Substitutions at the interface of a nanobody and a response regulator

The target is a response regulator from Burkholderiales, possibly a single domain of it: MRILYVEDNAELRETIGMLLEGDDREVTSCATAEEALALDGPQPFDIVVTDVSLPGMSGTDLCRRLLQTDRQRWVVLCSGYQFGHGLDTLGPNVRALLKPFELEDLETLMESIRNALRGPRTA

The starting binder is a nanobody of 117 residues: EVQLVESGGGLVQPGRSLTLSCAASGSPDDHAASGWYRQAPGKQRELVAAIIRGRPGYADSVKGRFTISRDNAKNSIYLQMNSLRPEDTALYYCARLHYYSLGKMYWGQGTQVTVSS

Computed backbone of the complex, before any changes:
Amino acid sequence: MRILYVEDNAELRETIGMLLEGDDREVTSCATAEEALALDGPQPFDIVVTDVSLPGMSGTDLCRRLLQTDRQRWVVLCSGYQFGHGLDTLGPNVRALLKPFELEDLETLMESIRNALRGPRTA
Amino acid sequence: EVQLVESGGGLVQPGRSLTLSCAASGSPDDHAASGWYRQAPGKQRELVAAIIRGRPGYADSVKGRFTISRDNAKNSIYLQMNSLRPEDTALYYCARLHYYSLGKMYWGQGTQVTVSS
Repeated sequence: MRILYVEDNAELRETIGMLLEGDDREVTSCATAEEALALDGPQPFDIVVTDVSLPGMSGTDLCRRLLQTDRQRWVVLCSGYQFGHGLDTLGPNVRALLKPFELEDLETLMESIRNALRGPRTA
Repeated sequence: EVQLVESGGGLVQPGRSLTLSCAASGSPDDHAASGWYRQAPGKQRELVAAIIRGRPGYADSVKGRFTISRDNAKNSIYLQMNSLRPEDTALYYCARLHYYSLGKMYWGQGTQVTVSS
């Protein structure tokens, strides 16, 4: 499962990126939404995890841009505020994690997405 | 505000072991990520190991030799460094990272590790 992690703080990006790696998770990190679009274009990621507050284009703007080409894209927005009904208008596979949240919450959400993409694990 | 104080650095021979400690001021926060970074002379600072609650992560260069751990009762994290090599020589920084509150990083002043024959 290929994951794109978008975070503008370099040390947070490195540390959380390291902690998100797993047996079937390959994590690519970048600092901006513009960089994320460039990385995603050649071979789309399975999940895009992005902070909402980014320099330049926001994480919600990134989400809208990704969904213009495929409304079924899985996007996780990490936000300091609740979206309420606004999340539904972004797309069917957009999820949000309200700060503060535990890394385990993000990992549980990513496993739920993996199951939706590839089916439940055998065993 | 959190203050971080590292200890346990020193001069050691290759193949020996050291344990670094990082004590934090204030209340324990077991939801914060904590980590060790290092910076050798003339090199960029690099992430060595990180931990959140009980889940560790390691850089490839130290995997299998270093172990990060956390003691919430002492509000401390540790780095057990085994099989030390000269290329492990660096200033080691403790960091605390509050991912959930916009990525606020707290840094210690560093502790020197020198691995020399």

The site joins a helical stretch of the target, including Leu12, Thr15, Ile16, Met18 and Leu19, to a loop carrying Pro100 and Phe101, followed by helical Leu103. Several glutamates accompany these largely nonpolar residues. The nanobody uses its framework and all three binding loops, CDR1 to CDR3. Numbering is sequential along each chain and follows no antibody scheme. Every structure and change in binding here is computed, with no measurement to confirm it.

Round 1 changes the binder's arginine 53 to lysine and tyrosine 99 to leucine, and predicted binding stays about the same. Position 53 remains positive, moving its salt bridge from target Glu102 to Glu104. In CDR3, Leu99 keeps target Ile16 but trades Leu12 and Phe101 for Leu103. The exchanges may balance, and the starting design remains the current lead.

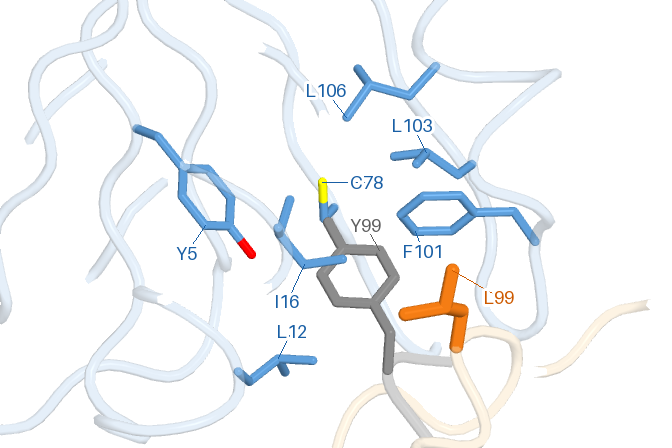
Binder tyrosine 99 (gray) to leucine (orange), with target residues including Leu12, Ile16, Phe101 and Leu103 in blue. These views use one predicted model apiece and draw its polar contacts as dashes; the description keeps to bonds found in a majority of the models.

Round 2 tries isoleucine 52 to leucine and tyrosine 99 to serine, with no clear predicted change. In CDR2, Leu52 lies against target Leu19 and Leu103 just as its isomer does. Ser99 loses the ring's contacts with target Leu12, Ile16 and Phe101, which suggests they contribute little in this design. Neither substitution is kept.

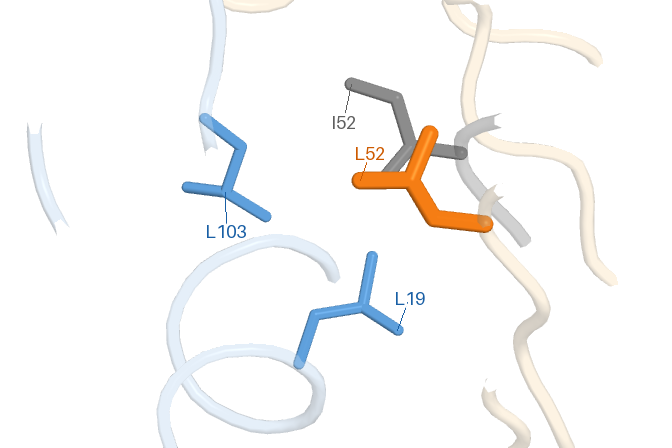
Binder isoleucine 52 to leucine, beside target Leu19 and Leu103.

In round 3, arginine 55 to glycine and tyrosine 100 to arginine bring a large predicted loss. The variant cannot be placed reliably, so only the old contacts offer clues. In CDR2, Arg55 forms a salt bridge with target Glu107 and a hydrogen bond to the Leu19 backbone, while binder Tyr100 covers target Pro100 and Phe101. Losing either set could be responsible.

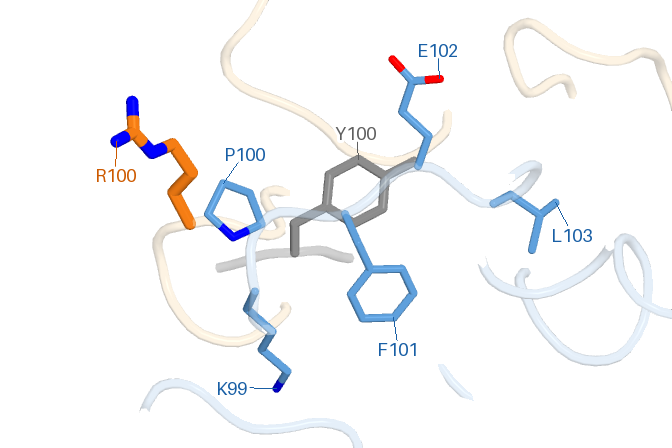
Binder tyrosine 100 to arginine, laid onto the earlier pose near target Pro100 and Phe101.

Round 4 pairs arginine 55 to phenylalanine with alanine 59 to leucine and is predicted to bind worse. Its placement is also uncertain. Phenylalanine cannot reproduce arginine's polar bonds, a plausible cause, though added bulk at binder position 59, where alanine only grazes target Met18, may contribute.

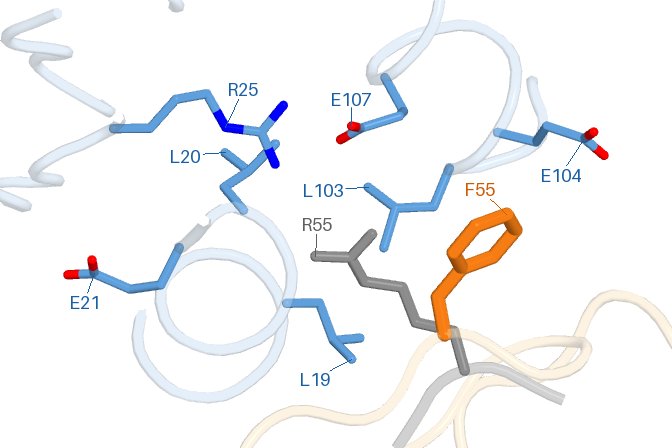
Binder arginine 55 to phenylalanine, with target Leu19, Arg25 and Glu107.

Histidine 31 to lysine and tyrosine 99 to methionine, in round 5, leave predicted binding roughly level. In CDR1, Lys31 replaces a hydrogen bond to target Glu102 with a salt bridge, and Met99 still reaches target Ile16 and Phe101. Both seem to do much the same job as their predecessors, and the current lead stands.

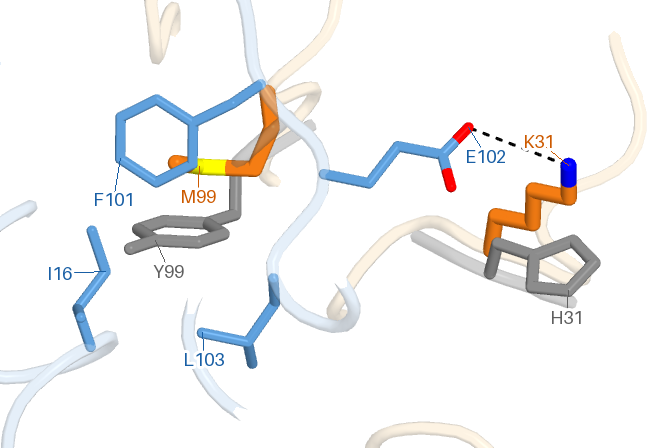
Binder tyrosine 99 to methionine and histidine 31 to lysine near target Ile16, Phe101 and Glu102, with the old binder laid onto the new pose.

Round 6 changes alanine 33 to isoleucine, for a predicted gain. This CDR1 alanine scarcely reaches target Thr15 and Leu19, whereas isoleucine rests against Leu19. Burying more nonpolar surface probably explains the benefit, even though binder Tyr37 stops packing against target Glu11. The variant becomes the current lead.

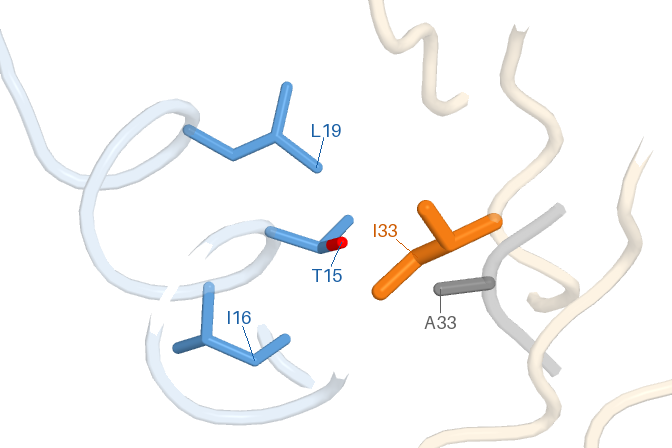
Binder alanine 33 to isoleucine, with target Thr15, Ile16 and Leu19.

Round 7 combines tyrosine 100 to isoleucine with leucine 102 to proline, and the design is predicted to bind better. Binder Tyr100 lies along target Pro100, Phe101 and Glu102. Ile100 leaves that proline, adds target Ile16 and Leu103, and forms a backbone-to-backbone hydrogen bond with Phe101. Binder position 102 shifts from target Lys99 to Asn9 and Leu12, and binder Ile33 now reaches target Leu103, although some other contacts lapse.

The branched isoleucine may fit between the target's helix and loop while proline restrains CDR3, but their contributions cannot be separated here. Both are carried forward.

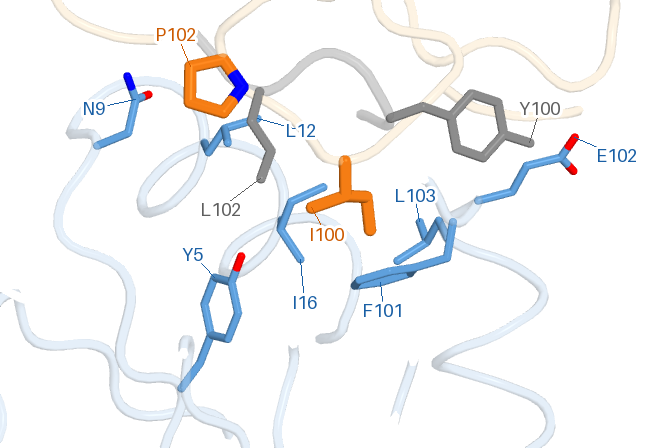
Binder tyrosine 100 to isoleucine and leucine 102 to proline, with target Asn9, Leu12, Ile16, Phe101 and Leu103.

With isoleucine 100 to methionine and serine 101 to histidine, round 8 is predicted to bind much worse. Met100 touches only target Pro100 and loses the backbone hydrogen bond, while His101 gives up serine's faint contact with target Leu12. Methionine is nonpolar too, so shape may matter at binder position 100, though histidine could share the blame.

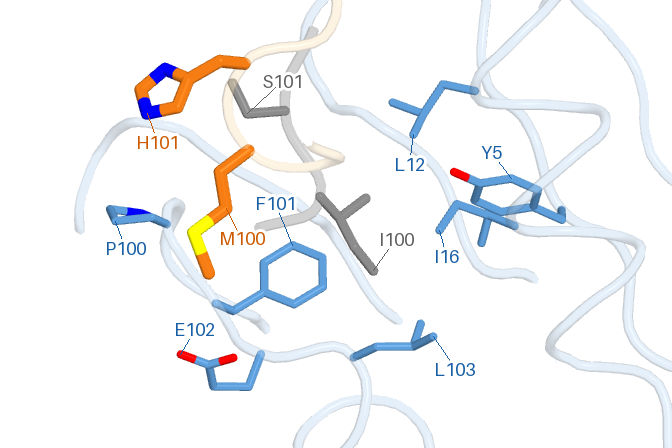
Binder isoleucine 100 to methionine and serine 101 to histidine, with target Leu12, Ile16, Pro100 and Phe101.

Round 9 takes alanine 50 to tyrosine and arginine 55 to isoleucine, producing a large predicted loss. In CDR2, Tyr50 retains target Leu19 and adds packing against Met18 and a hydrogen bond to its backbone. However, Ile55 holds none of arginine's contacts, and binder Ile52 loses target Leu19. What is forfeited appears to outweigh what the tyrosine adds.

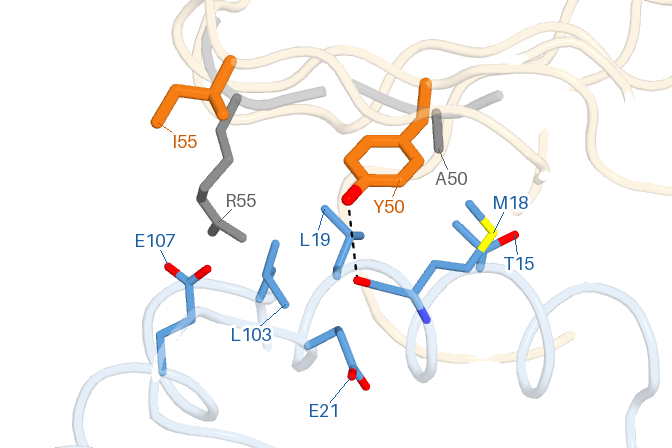
Binder alanine 50 to tyrosine and arginine 55 to isoleucine, with target Met18, Leu19 and Glu107.

In round 10, isoleucine 33 to glutamate and alanine 59 to phenylalanine make predicted binding far worse. No dependable model of the complex emerges. Putting a charge where Ile33 meets target Leu19 and Leu103 is likely costly, because a carboxylate must shed water to be buried. The bulkier binder residue 59 may also interfere.

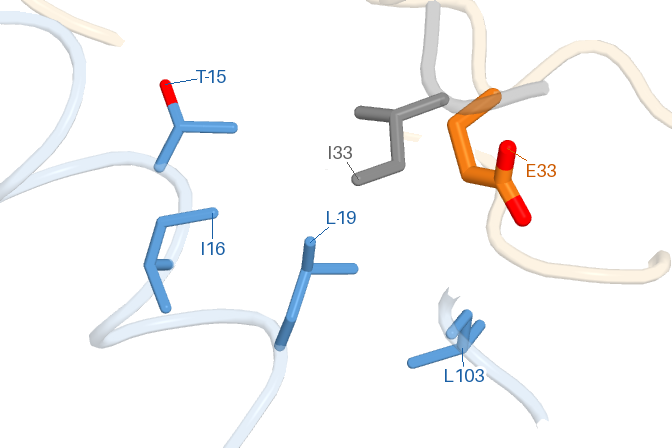
Binder isoleucine 33 to glutamate, with target Ile16, Leu19 and Leu103.

Round 11 introduces proline 56 to threonine and serine 101 to aspartate, and the result is a predicted gain. The direct contacts do not explain it: binder position 56 has no lasting partner before or after, and position 101 still only brushes target Leu12. The effect may come through loop shape, since binder His31 regains packing against target Glu102 and binder Ile100 takes over target Leu12 from binder Leu97. Both substitutions join the current lead.

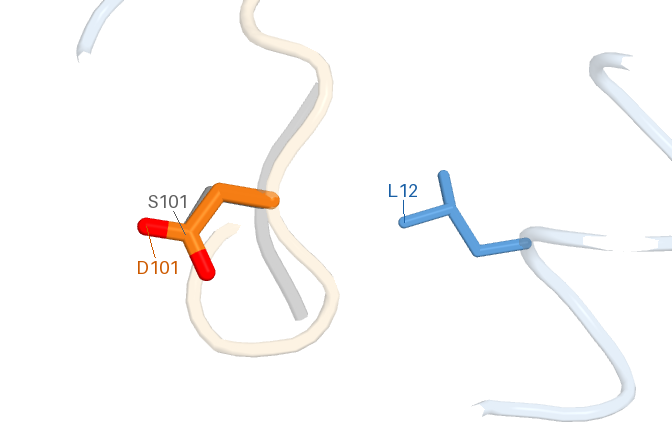
Binder serine 101 to aspartate, beside target Leu12.

Round 12 tests isoleucine 33 to valine with proline 102 to histidine and gives a large predicted loss. Val33 still meets target Leu19 and Leu103, but His102 loses proline's hold on target Asn9 and Leu12. The salt bridge from framework Arg45 to target Glu11 also disappears. The contacts point toward the missing proline, without clearing the shorter valine.

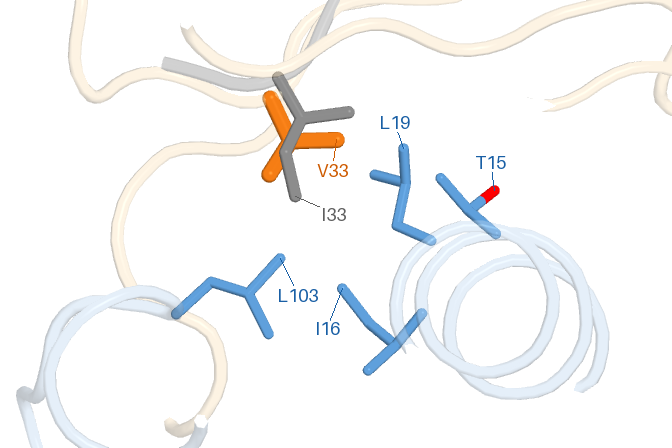
Binder isoleucine 33 to valine, with target Leu19 and Leu103.

Isoleucine 33 to phenylalanine and tyrosine 58 to phenylalanine make up round 13, which is predicted to bind much worse. Phe33 keeps target Leu19 but exchanges Leu103 for Thr15, and binder His31 and Arg45 lose their bonds to target Glu102 and Glu11, respectively. Either ring at binder position 58 merely skims target Met18, so excess bulk at 33 is the likelier cause.

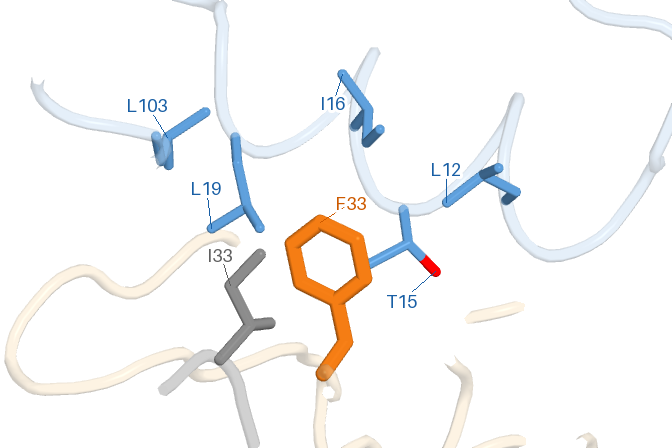
Binder isoleucine 33 to phenylalanine, with target Thr15, Leu19 and Leu103.

Round 14 changes isoleucine 100 to alanine, at a large predicted loss. Ala100 touches only target Pro100, giving up Leu12, Ile16, Phe101, Glu102 and Leu103 along with the backbone hydrogen bond. This lone substitution isolates the importance of Ile100. It also suggests that side-chain packing holds the backbone in position to bond.

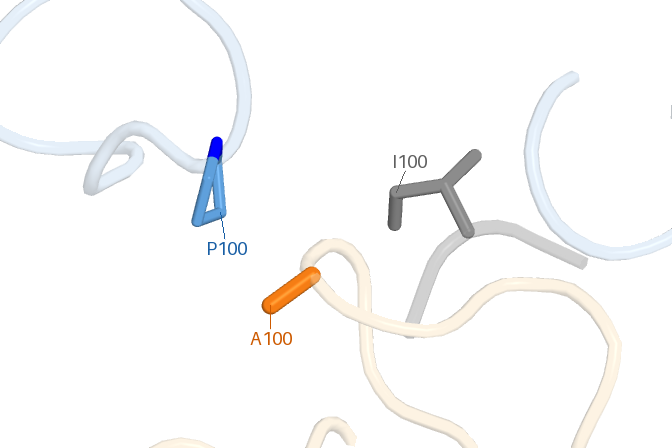
Binder isoleucine 100 to alanine near target Pro100, with the old binder laid onto the new pose.

In round 15, glycine 57 to isoleucine and histidine 98 to tyrosine make little predicted difference. Ile57 gives CDR2 fuller contact with target Met18 and Leu19 and adds Thr15. Meanwhile, binder positions 98 and 31 both lose their hydrogen bonds to target Glu102. The new packing may just offset those losses, and the pair is set aside.

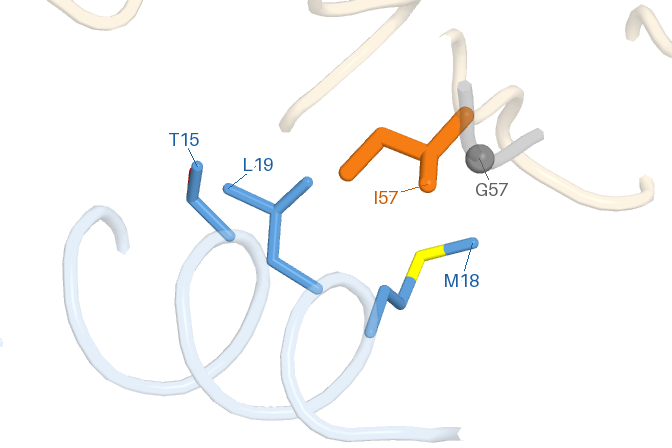
Binder glycine 57 to isoleucine, with target Thr15, Met18 and Leu19.

Round 16, arginine 55 to lysine with tyrosine 58 to phenylalanine, is predicted to bind about as well as the current lead, which stays in place. Lys55 preserves the bonds to target Glu107 and the Leu19 backbone and adds one to the Glu21 backbone. Phe58 remains marginal at target Met18. Unlike the uncharged replacements at 55, lysine appears to supply what arginine does, despite the like charge of nearby target Arg25.

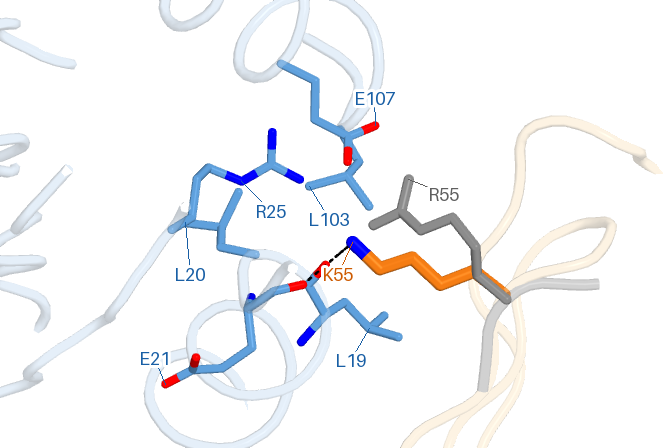
Binder arginine 55 to lysine, with target Leu19, Glu21, Arg25 and Glu107.

Round 17 changes isoleucine 52 to proline and aspartate 101 to asparagine, and a large predicted loss follows. Pro52 keeps target Leu19 but loses Leu103, and Asn101 drops the slight contact with target Leu12. Binder His98 also releases target Glu102, and binder Ile100 leaves target Leu12. Proline may distort CDR2, or removing the charge may unsettle CDR3.

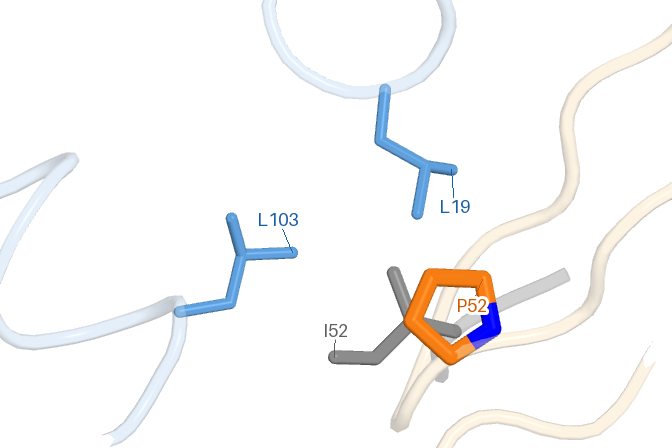
Binder isoleucine 52 to proline, beside target Leu19 and Leu103.

With tyrosine 99 to valine and isoleucine 100 to asparagine, round 18 is predicted to bind far worse. Val99 retains target Phe101 and trades Pro100 and Glu102 for Ile16. Asn100 hydrogen bonds to the target's Phe101 backbone but packs only against Pro100. Given the earlier tolerance at binder position 99, the loss of isoleucine's nonpolar packing is the more probable cause.

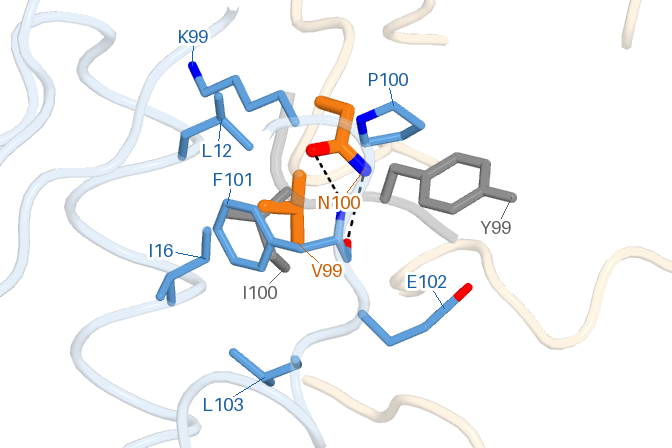
Binder isoleucine 100 to asparagine and tyrosine 99 to valine, with target Ile16, Pro100 and Phe101.

The best design is the one from round 11, carrying Ile33, Thr56, Ile100, Asp101 and Pro102, and it is predicted to bind far better than the start: EVQLVESGGGLVQPGRSLTLSCAASGSPDDHAISGWYRQAPGKQRELVAAIIRGRTGYADSVKGRFTISRDNAKNSIYLQMNSLRPEDTALYYCARLHYIDPGKMYWGQGTQVTVSS

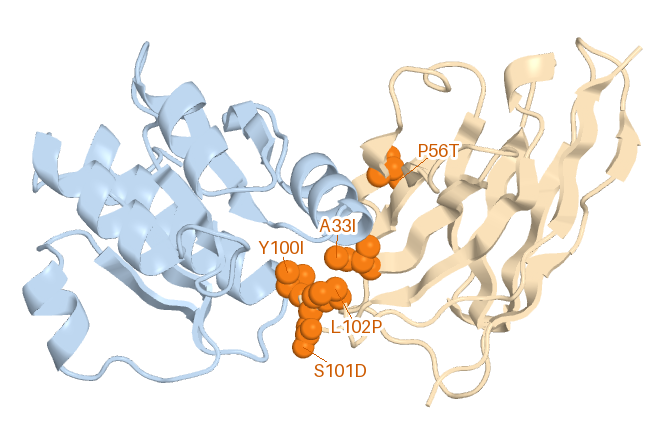
The whole final complex, with the target pale blue, the binder pale orange and the substituted side chains as orange spheres.

In this confidently modelled interface, the predictions favor nonpolar side chains of fitting shape. Binder Ile100 has the strongest support, spanning target Leu12, Ile16, Phe101 and Leu103 while bonding to the loop backbone. Binder Ile33 and Ile52 cover target Leu19 and Leu103, with leucine apparently acceptable at 52. Binder Pro102, against target Asn9 and Leu12, is favored along with Thr56 and Asp101, though each arrives as half of a pair.

Around this core, the predictions favor arginine or lysine at binder position 55, facing target Glu107. The best design also keeps His31 and His98 on target Glu102, Arg53 on target Glu104, and framework Tyr37, Arg45, Leu47 and Trp107 along the target helix. The substitutions to avoid, judging mostly from paired changes, are uncharged residues at 55, glutamate or a large ring at 33, proline at 52, histidine at 102, and small, polar or unbranched replacements for Ile100.